# Shaping a nanobody against a toxin-antitoxin repressor

A phenylalanine ring sits on a helix of the target, the cytotoxic translational repressor of a toxin-antitoxin stability system. Around it lie lysines, an arginine and a pair of aspartates, forming a site that is part greasy and part charged. The binder is a nanobody, numbered here sequentially along its chain.

Target: MYQVRYSKKAQKQIKKLDKSVQRFLFSWIDKHIDGSDNPRQFGKGLTGNHAREWRYRIGDYRLICDIEDDKLIILALEFGHRRDIYK

Starting binder: EVQLVESGGGLVQTGDSLRLSCAASGSIVSEGKLAWFRQAPGKQRELVARVSSEGKIIYADFAKVRFTISRDTAKQTVYLQMSSLRPEDTAVYYCAVLVGLDAYWGQGTQVTVSS

Backbone model:
Amino acid sequence: MYQVRYSKKAQKQIKKLDKSVQRFLFSWIDKHIDGSDNPRQFGKGLTGNHAREWRYRIGDYRLICDIEDDKLIILALEFGHRRDIYK
Amino acid sequence: EVQLVESGGGLVQTGDSLRLSCAASGSIVSEGKLAWFRQAPGKQRELVARVSSEGKIIYADFAKVRFTISRDTAKQTVYLQMSSLRPEDTAVYYCAVLVGLDAYWGQGTQVTVSS
């Protein structure tokens, strides 16, 4: 089963959100990807310079991850509103 | 407020079994993951196992075969059944509630496995 872990950057980004938004996002993560056997059931692979990254859509927010299959870890790299996440 | 009360630790012999219990209370506990961590002397605290509010379970690799975590949702109590104990399992075992990025810790219960 895969575990979700959060980079320092992702943690900082999440902490800036309202608590109700945080609960929504963690509920989605806990339901759909944390503890999953199929982390790619949701989301979409990125291309180009980000070809190793995986993106989840969570309402108006985007979660960018590195899926480390050898370690069974989904590392959250970045999190933000869809308008902001292309940097 | 979150409160965690661990019990079941003690001194046992190699090969024995032991069951740890942790009663969790607080309004946010039902949304959280309940977990067991352990910390041996001179080592960092490490995950043993955790269970989500929806029943999803994750084990550390060392725990997959010999340990079983379970959760009583009505009581918000988490158990760790440990079998075939080895001296390497000697540690303080901590109950935790994991809610989002936050962790709340119990006081810990000592498990000592003699050879």

Every structure and binding outcome here is computed, and nothing has been measured.

At the start, binder K33 in CDR1 forms salt bridges with target D30 and D34. CDR2 meets the region around target D34 and the strand carrying Q3, while CDR3 lies beside the phenylalanine, target F26. Each design makes one swap in the binder and is compared with the best design so far.

## 1. D102->R

Binder D102, in CDR3, only grazes target K19. Does D102->R damage binding?

It does; predicted binding suffers badly. No reliable pose emerges, so there are no new contacts to inspect. Putting a positive charge near a lysine could be unfavorable, but that is only a guess.

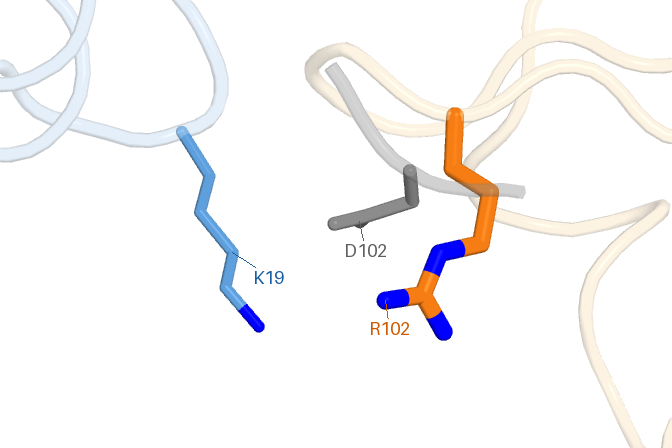
D102->R beside target K19, with the old side chain in gray, the new one in orange and target residues in blue. Only one of the repeated predictions is pictured each time, with dashes for its possible hydrogen bonds; the text follows the consensus of the predictions, so the two can differ.

## 2. E54->L

Binder E54, in CDR2, makes only glancing contact with target K31. Would E54->L leave binding unaffected?

No, predicted binding rises, and the swap is kept. L54 packs against K31. A lysine has a long hydrocarbon stem beneath its charged tip, and leucine probably gains more from covering it than glutamate did from a loose attraction.

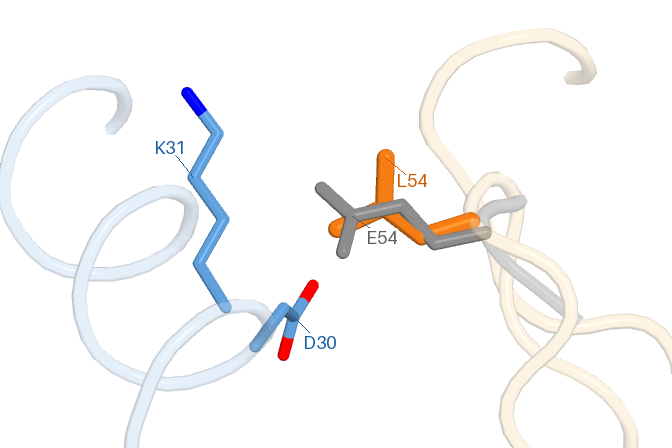
E54->L with target D30 and K31.

## 3. K56->W

Binder K56, in CDR2, hydrogen-bonds to the backbone of target D30 and K31. Does K56->W hurt or help?

It hurts, by the prediction, and lysine stays. Tryptophan rests against target D34, G35 and S36, but the hydrogen bonds are gone. Backbone carbonyls near a helix end welcome a positively charged donor, and extra packing apparently does not make up for losing one.

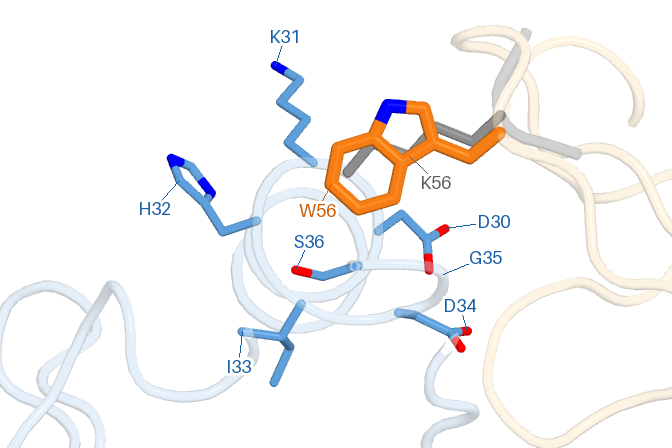
K56->W with the target stretch from D30 to S36.

## 4. L101->F

Binder L101, in CDR3, nestles among target Y6, Q11, I14, K15 and F26. Is the L101->F variant predicted to be the better binder?

No, it is predicted to be far worse and is set aside. Phenylalanine touches the same residues as leucine, so the contacts do not explain the drop.

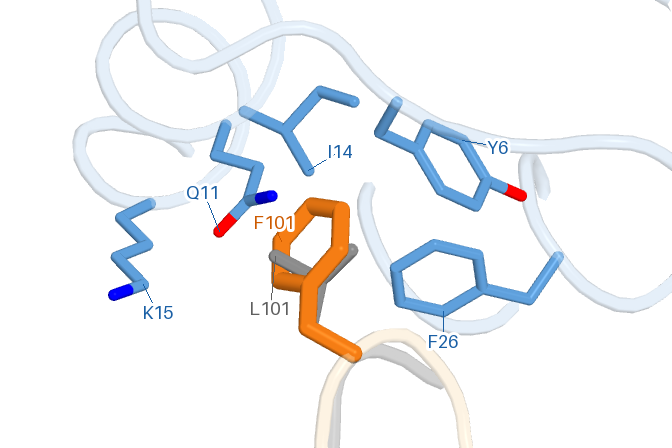
L101->F among target Y6, Q11, I14, K15 and F26.

## 5. R50->H

Binder R50, in CDR2, forms a salt bridge with target D34. Were the binder to carry R50->H, how would it fare?

Likely far worse than the best design so far, and the prediction settles on no dependable pose. Histidine is shorter than arginine and mostly uncharged at neutral pH, so it probably cannot sustain the salt bridge.

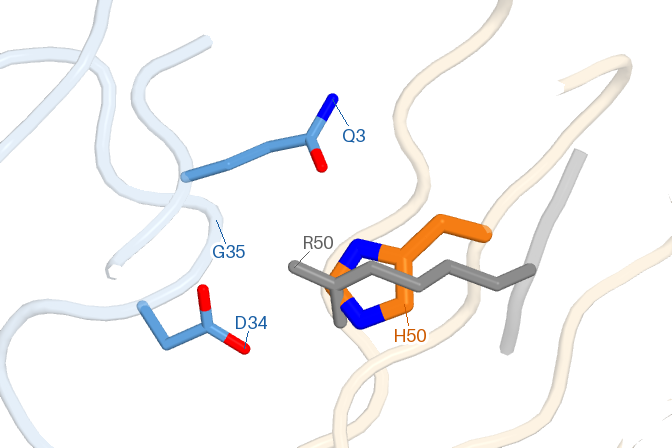
R50->H, laid onto the earlier design's pose, with target Q3, D34 and G35.

## 6. G100->Y

Binder G100, in CDR3, just brushes target F26. Does G100->Y damage binding?

It does; predicted binding falls steeply, and glycine stays. The tyrosine lies against target R23 and F26, while binder K56 loses its hydrogen bond to the K31 backbone and leans on target G35. The added bulk may shift the binder, or the loop may need a backbone shape that glycine adopts most easily.

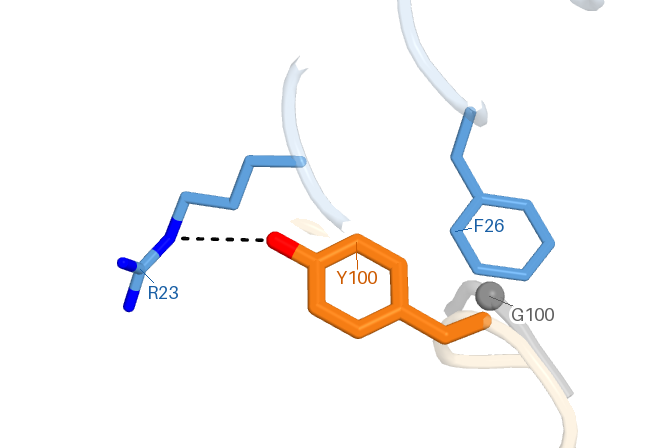
G100->Y with target R23 and F26.

## 7. L101->Y

Binder L101 sits against target Y6, Q11, I14, K15 and F26. Would L101->Y leave binding unaffected?

No, computed binding rises, and tyrosine joins L54 in the best design so far. It touches the same target residues, while binder K56 gives up its hydrogen bonds to the D30 and K31 backbone and packs against G35.

Since phenylalanine does poorly here, a ring alone is not enough. The hydroxyl may suit the polar edge of this patch, though no specific hydrogen bond is seen to confirm that.

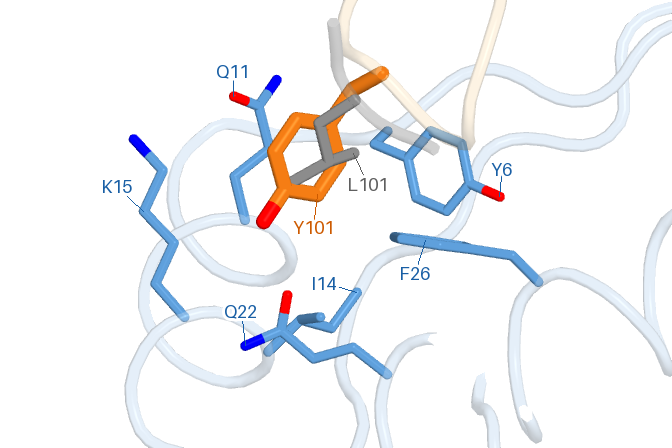
L101->Y among target Y6, Q11, I14, K15, Q22 and F26.

## 8. Y101->T

Binder Y101 now covers the patch of target Y6, Q11, I14, K15 and F26. Does Y101->T hurt or help?

It is predicted to hurt greatly, and the binder has no trustworthy placement. Threonine keeps a hydroxyl but holds it close to the backbone, and is probably too short to fill the patch.

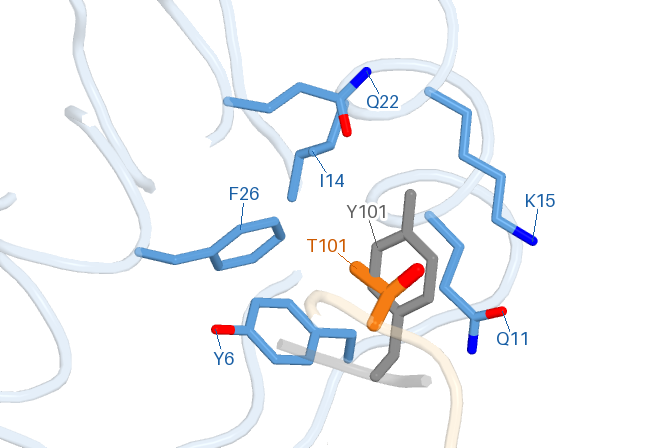
Y101->T among target Y6, Q11, I14, K15, Q22 and F26.

## 9. R50->T

Binder R50 still pairs its charge with target D34. Is the R50->T variant predicted to bind better?

No, far worse, and its pose is uncertain. Like histidine, threonine lacks arginine's reach and steady positive charge. Together the two results suggest that the bridge to D34 anchors the binder.

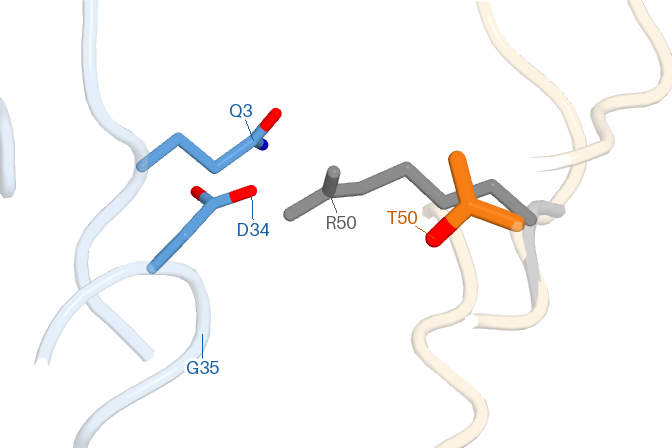
R50->T, laid onto the earlier design's pose, with target Q3, D34 and G35.

## 10. I58->V

Binder I58, in CDR2, rests on target M1, Q3 and G35. How would a binder carrying I58->V fare?

Likely worse than the best design so far, so isoleucine remains. Valine still meets M1 and Q3 but no longer reaches G35. It is one carbon smaller, and the looser fit may account for the loss.

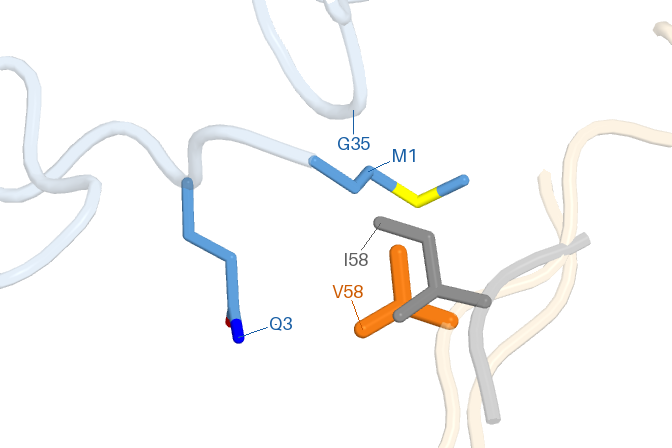
I58->V with target M1, Q3 and G35.

## 11. K56->N

In the best design so far, binder K56 hydrogen-bonds to the backbone of target D34 and lies against G35. Does K56->N damage binding?

It does; modelled binding suffers heavily. Asparagine only skims target D30 and D34. It can donate hydrogen bonds, but it is short and neutral. Taken with the tryptophan result, this suggests that the position needs a long, flexible, positive side chain.

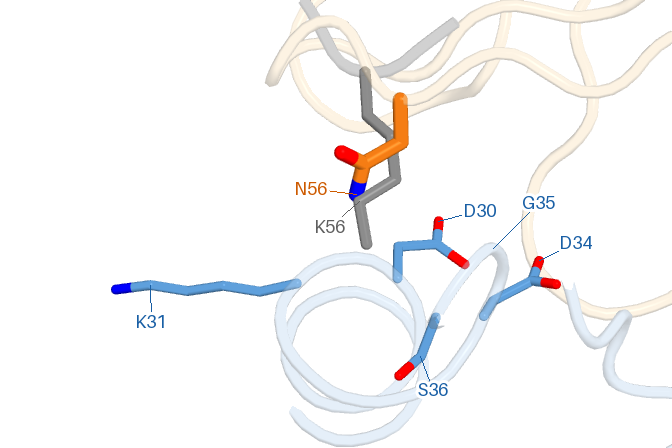
K56->N with target D30, K31, D34, G35 and S36.

## 12. G100->F

Binder G100 lightly touches target Y6 and F26. Would G100->F leave binding unaffected?

No, predicted binding drops sharply, with no convincing pose. As with tyrosine, a ring here may crowd the interface or disturb the turn of CDR3, even with aromatic target residues nearby.

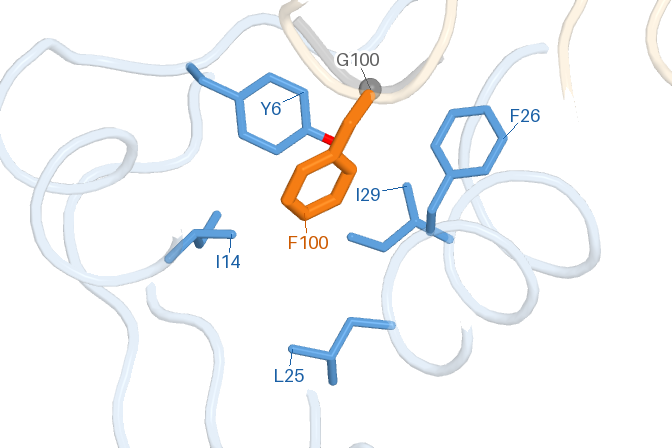
G100->F with target Y6, I14, L25, F26 and I29.

## 13. V99->W

Binder V99, in CDR3, makes scant contact with target F26. Does V99->W hurt or help?

It helps, by the prediction, and is carried forward with L54 and Y101. Tryptophan packs against target R23 and F26, and its broad ring plausibly covers surface that valine cannot reach. Tyrosine at position 100 meets these same residues and does badly, so the position that supplies the ring seems to matter.

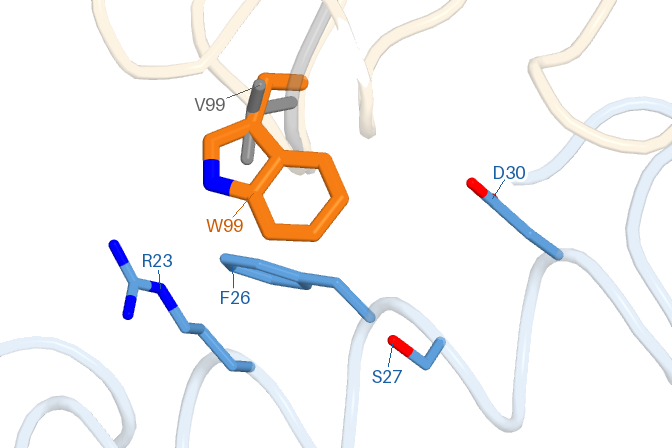
V99->W with target R23, F26, S27 and D30.

## 14. D102->R

With L54, W99 and Y101 in place, binder D102 has no consistent contact with the target. Is the D102->R variant predicted to be the better binder here?

Yes, it is predicted better, and the swap is kept. R102 sits near target K19, a like charge, and binder Y101 stops packing against target K15. Neither change explains the gain.

The same swap does far worse in the starting binder. Its effect therefore depends on the swaps made in between, though which of them matters is unknown.

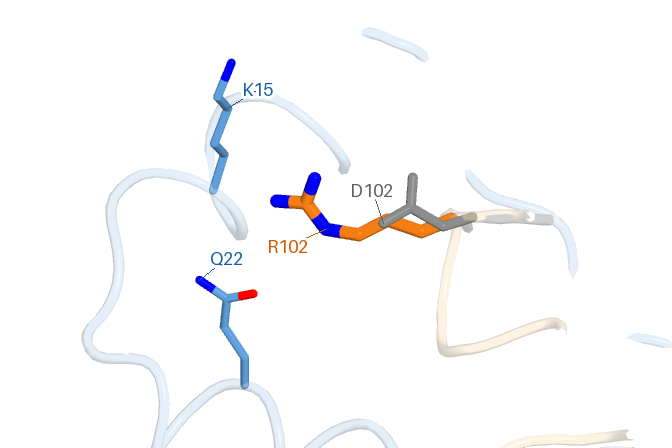
D102->R with target K15 and Q22.

## 15. Y101->L

Binder Y101 now contacts target Y6, Q11, I14 and F26. How would the binder fare with Y101->L, which restores the starting residue?

Likely far worse than the best design so far. Leucine keeps those contacts and regains target K15, and binder R102 is no longer close to K19. Both changes look favorable, so the contacts do not account for the result, but it agrees with the earlier preference for tyrosine over leucine.

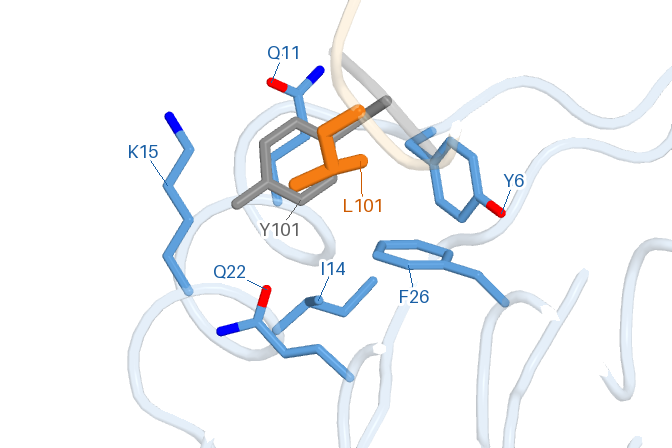
Y101->L among target Y6, Q11, I14, K15, Q22 and F26.

## 16. G100->E

Binder G100 still sits at the fringe of target Y6 and F26. Does G100->E damage binding?

It does; computed binding is much poorer, and no pose can be trusted. The target's nearby positive charges do not appear to help. With two rings and an acid all faring badly, the likely common cause is a lack of room or a need for glycine's backbone freedom.

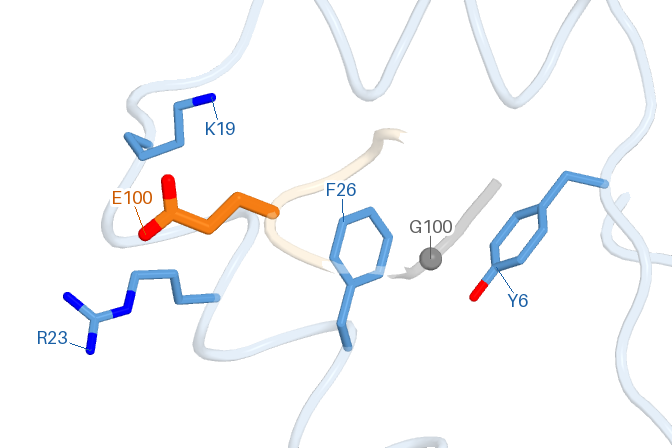
G100->E, laid onto the earlier design's pose, with target Y6, K19, R23 and F26.

## 17. Y101->S

Binder Y101 spans target Y6, Q11, I14 and F26. Would Y101->S leave binding unaffected?

No, predicted binding drops a long way. Serine keeps Y6 and Q11 but loses the hydrophobic I14 and F26, and binder R102 is no longer near K19. As with threonine, a hydroxyl without the ring seems unable to fill the patch.

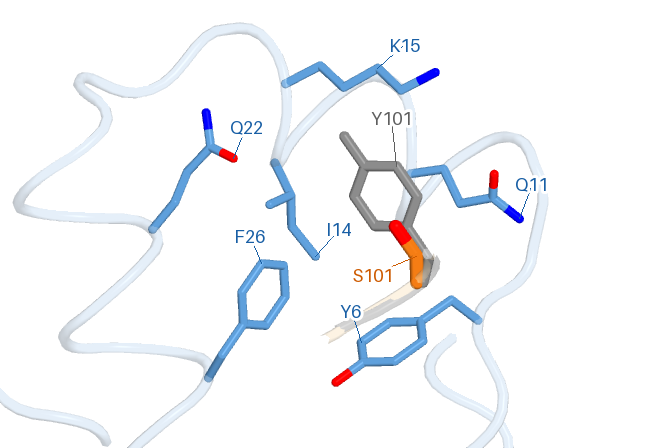
Y101->S among target Y6, Q11, I14, K15, Q22 and F26.

## What does this target want from a binder?

The best design overall is design 14, which carries E54->L, V99->W, L101->Y and D102->R. It is predicted to bind far better than the starting binder, and its interface is modelled with confidence.

Final binder: EVQLVESGGGLVQTGDSLRLSCAASGSIVSEGKLAWFRQAPGKQRELVARVSSLGKIIYADFAKVRFTISRDTAKQTVYLQMSSLRPEDTAVYYCAVLWGYRAYWGQGTQVTVSS

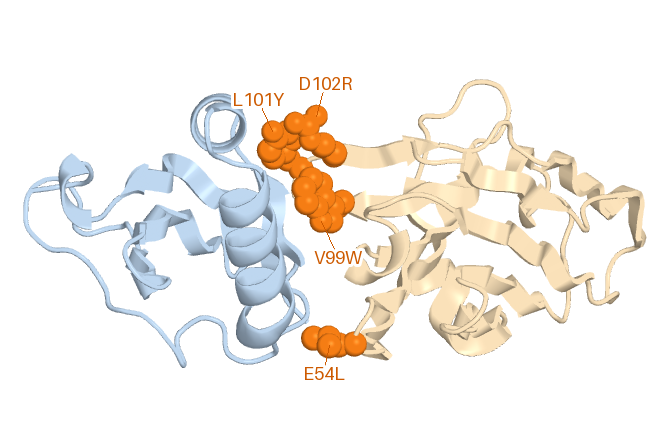
The whole final complex, with the target in pale blue, the binder in pale orange and the side chains that differ from the start as orange spheres.

Around target D30 and D34, the predictions favor long, positive side chains. Binder R50 forms a salt bridge with D34 and packs against Q3, while K56 hydrogen-bonds to the backbone of D30, K31 and D34. Binder K33 bridges to both aspartates and binder E31 pairs with target R23, though neither position is tested by a swap.

Around target F26, they favor well-placed aromatics: tryptophan at binder position 99 against R23 and F26, and tyrosine at 101 against Y6, Q11, I14 and F26. In CDR2, they favor leucine at 54 against target K31 and isoleucine at 58 against M1 and Q3. Arginine at 102 is favored only with the other kept swaps present, for reasons that remain unclear.

The predictions argue against removing the positive charge at binder position 50 or 56, shortening I58, or putting a ring or an acid in place of G100. At 101 they prefer tyrosine to every alternative tried, including phenylalanine and leucine, which reach the same patch.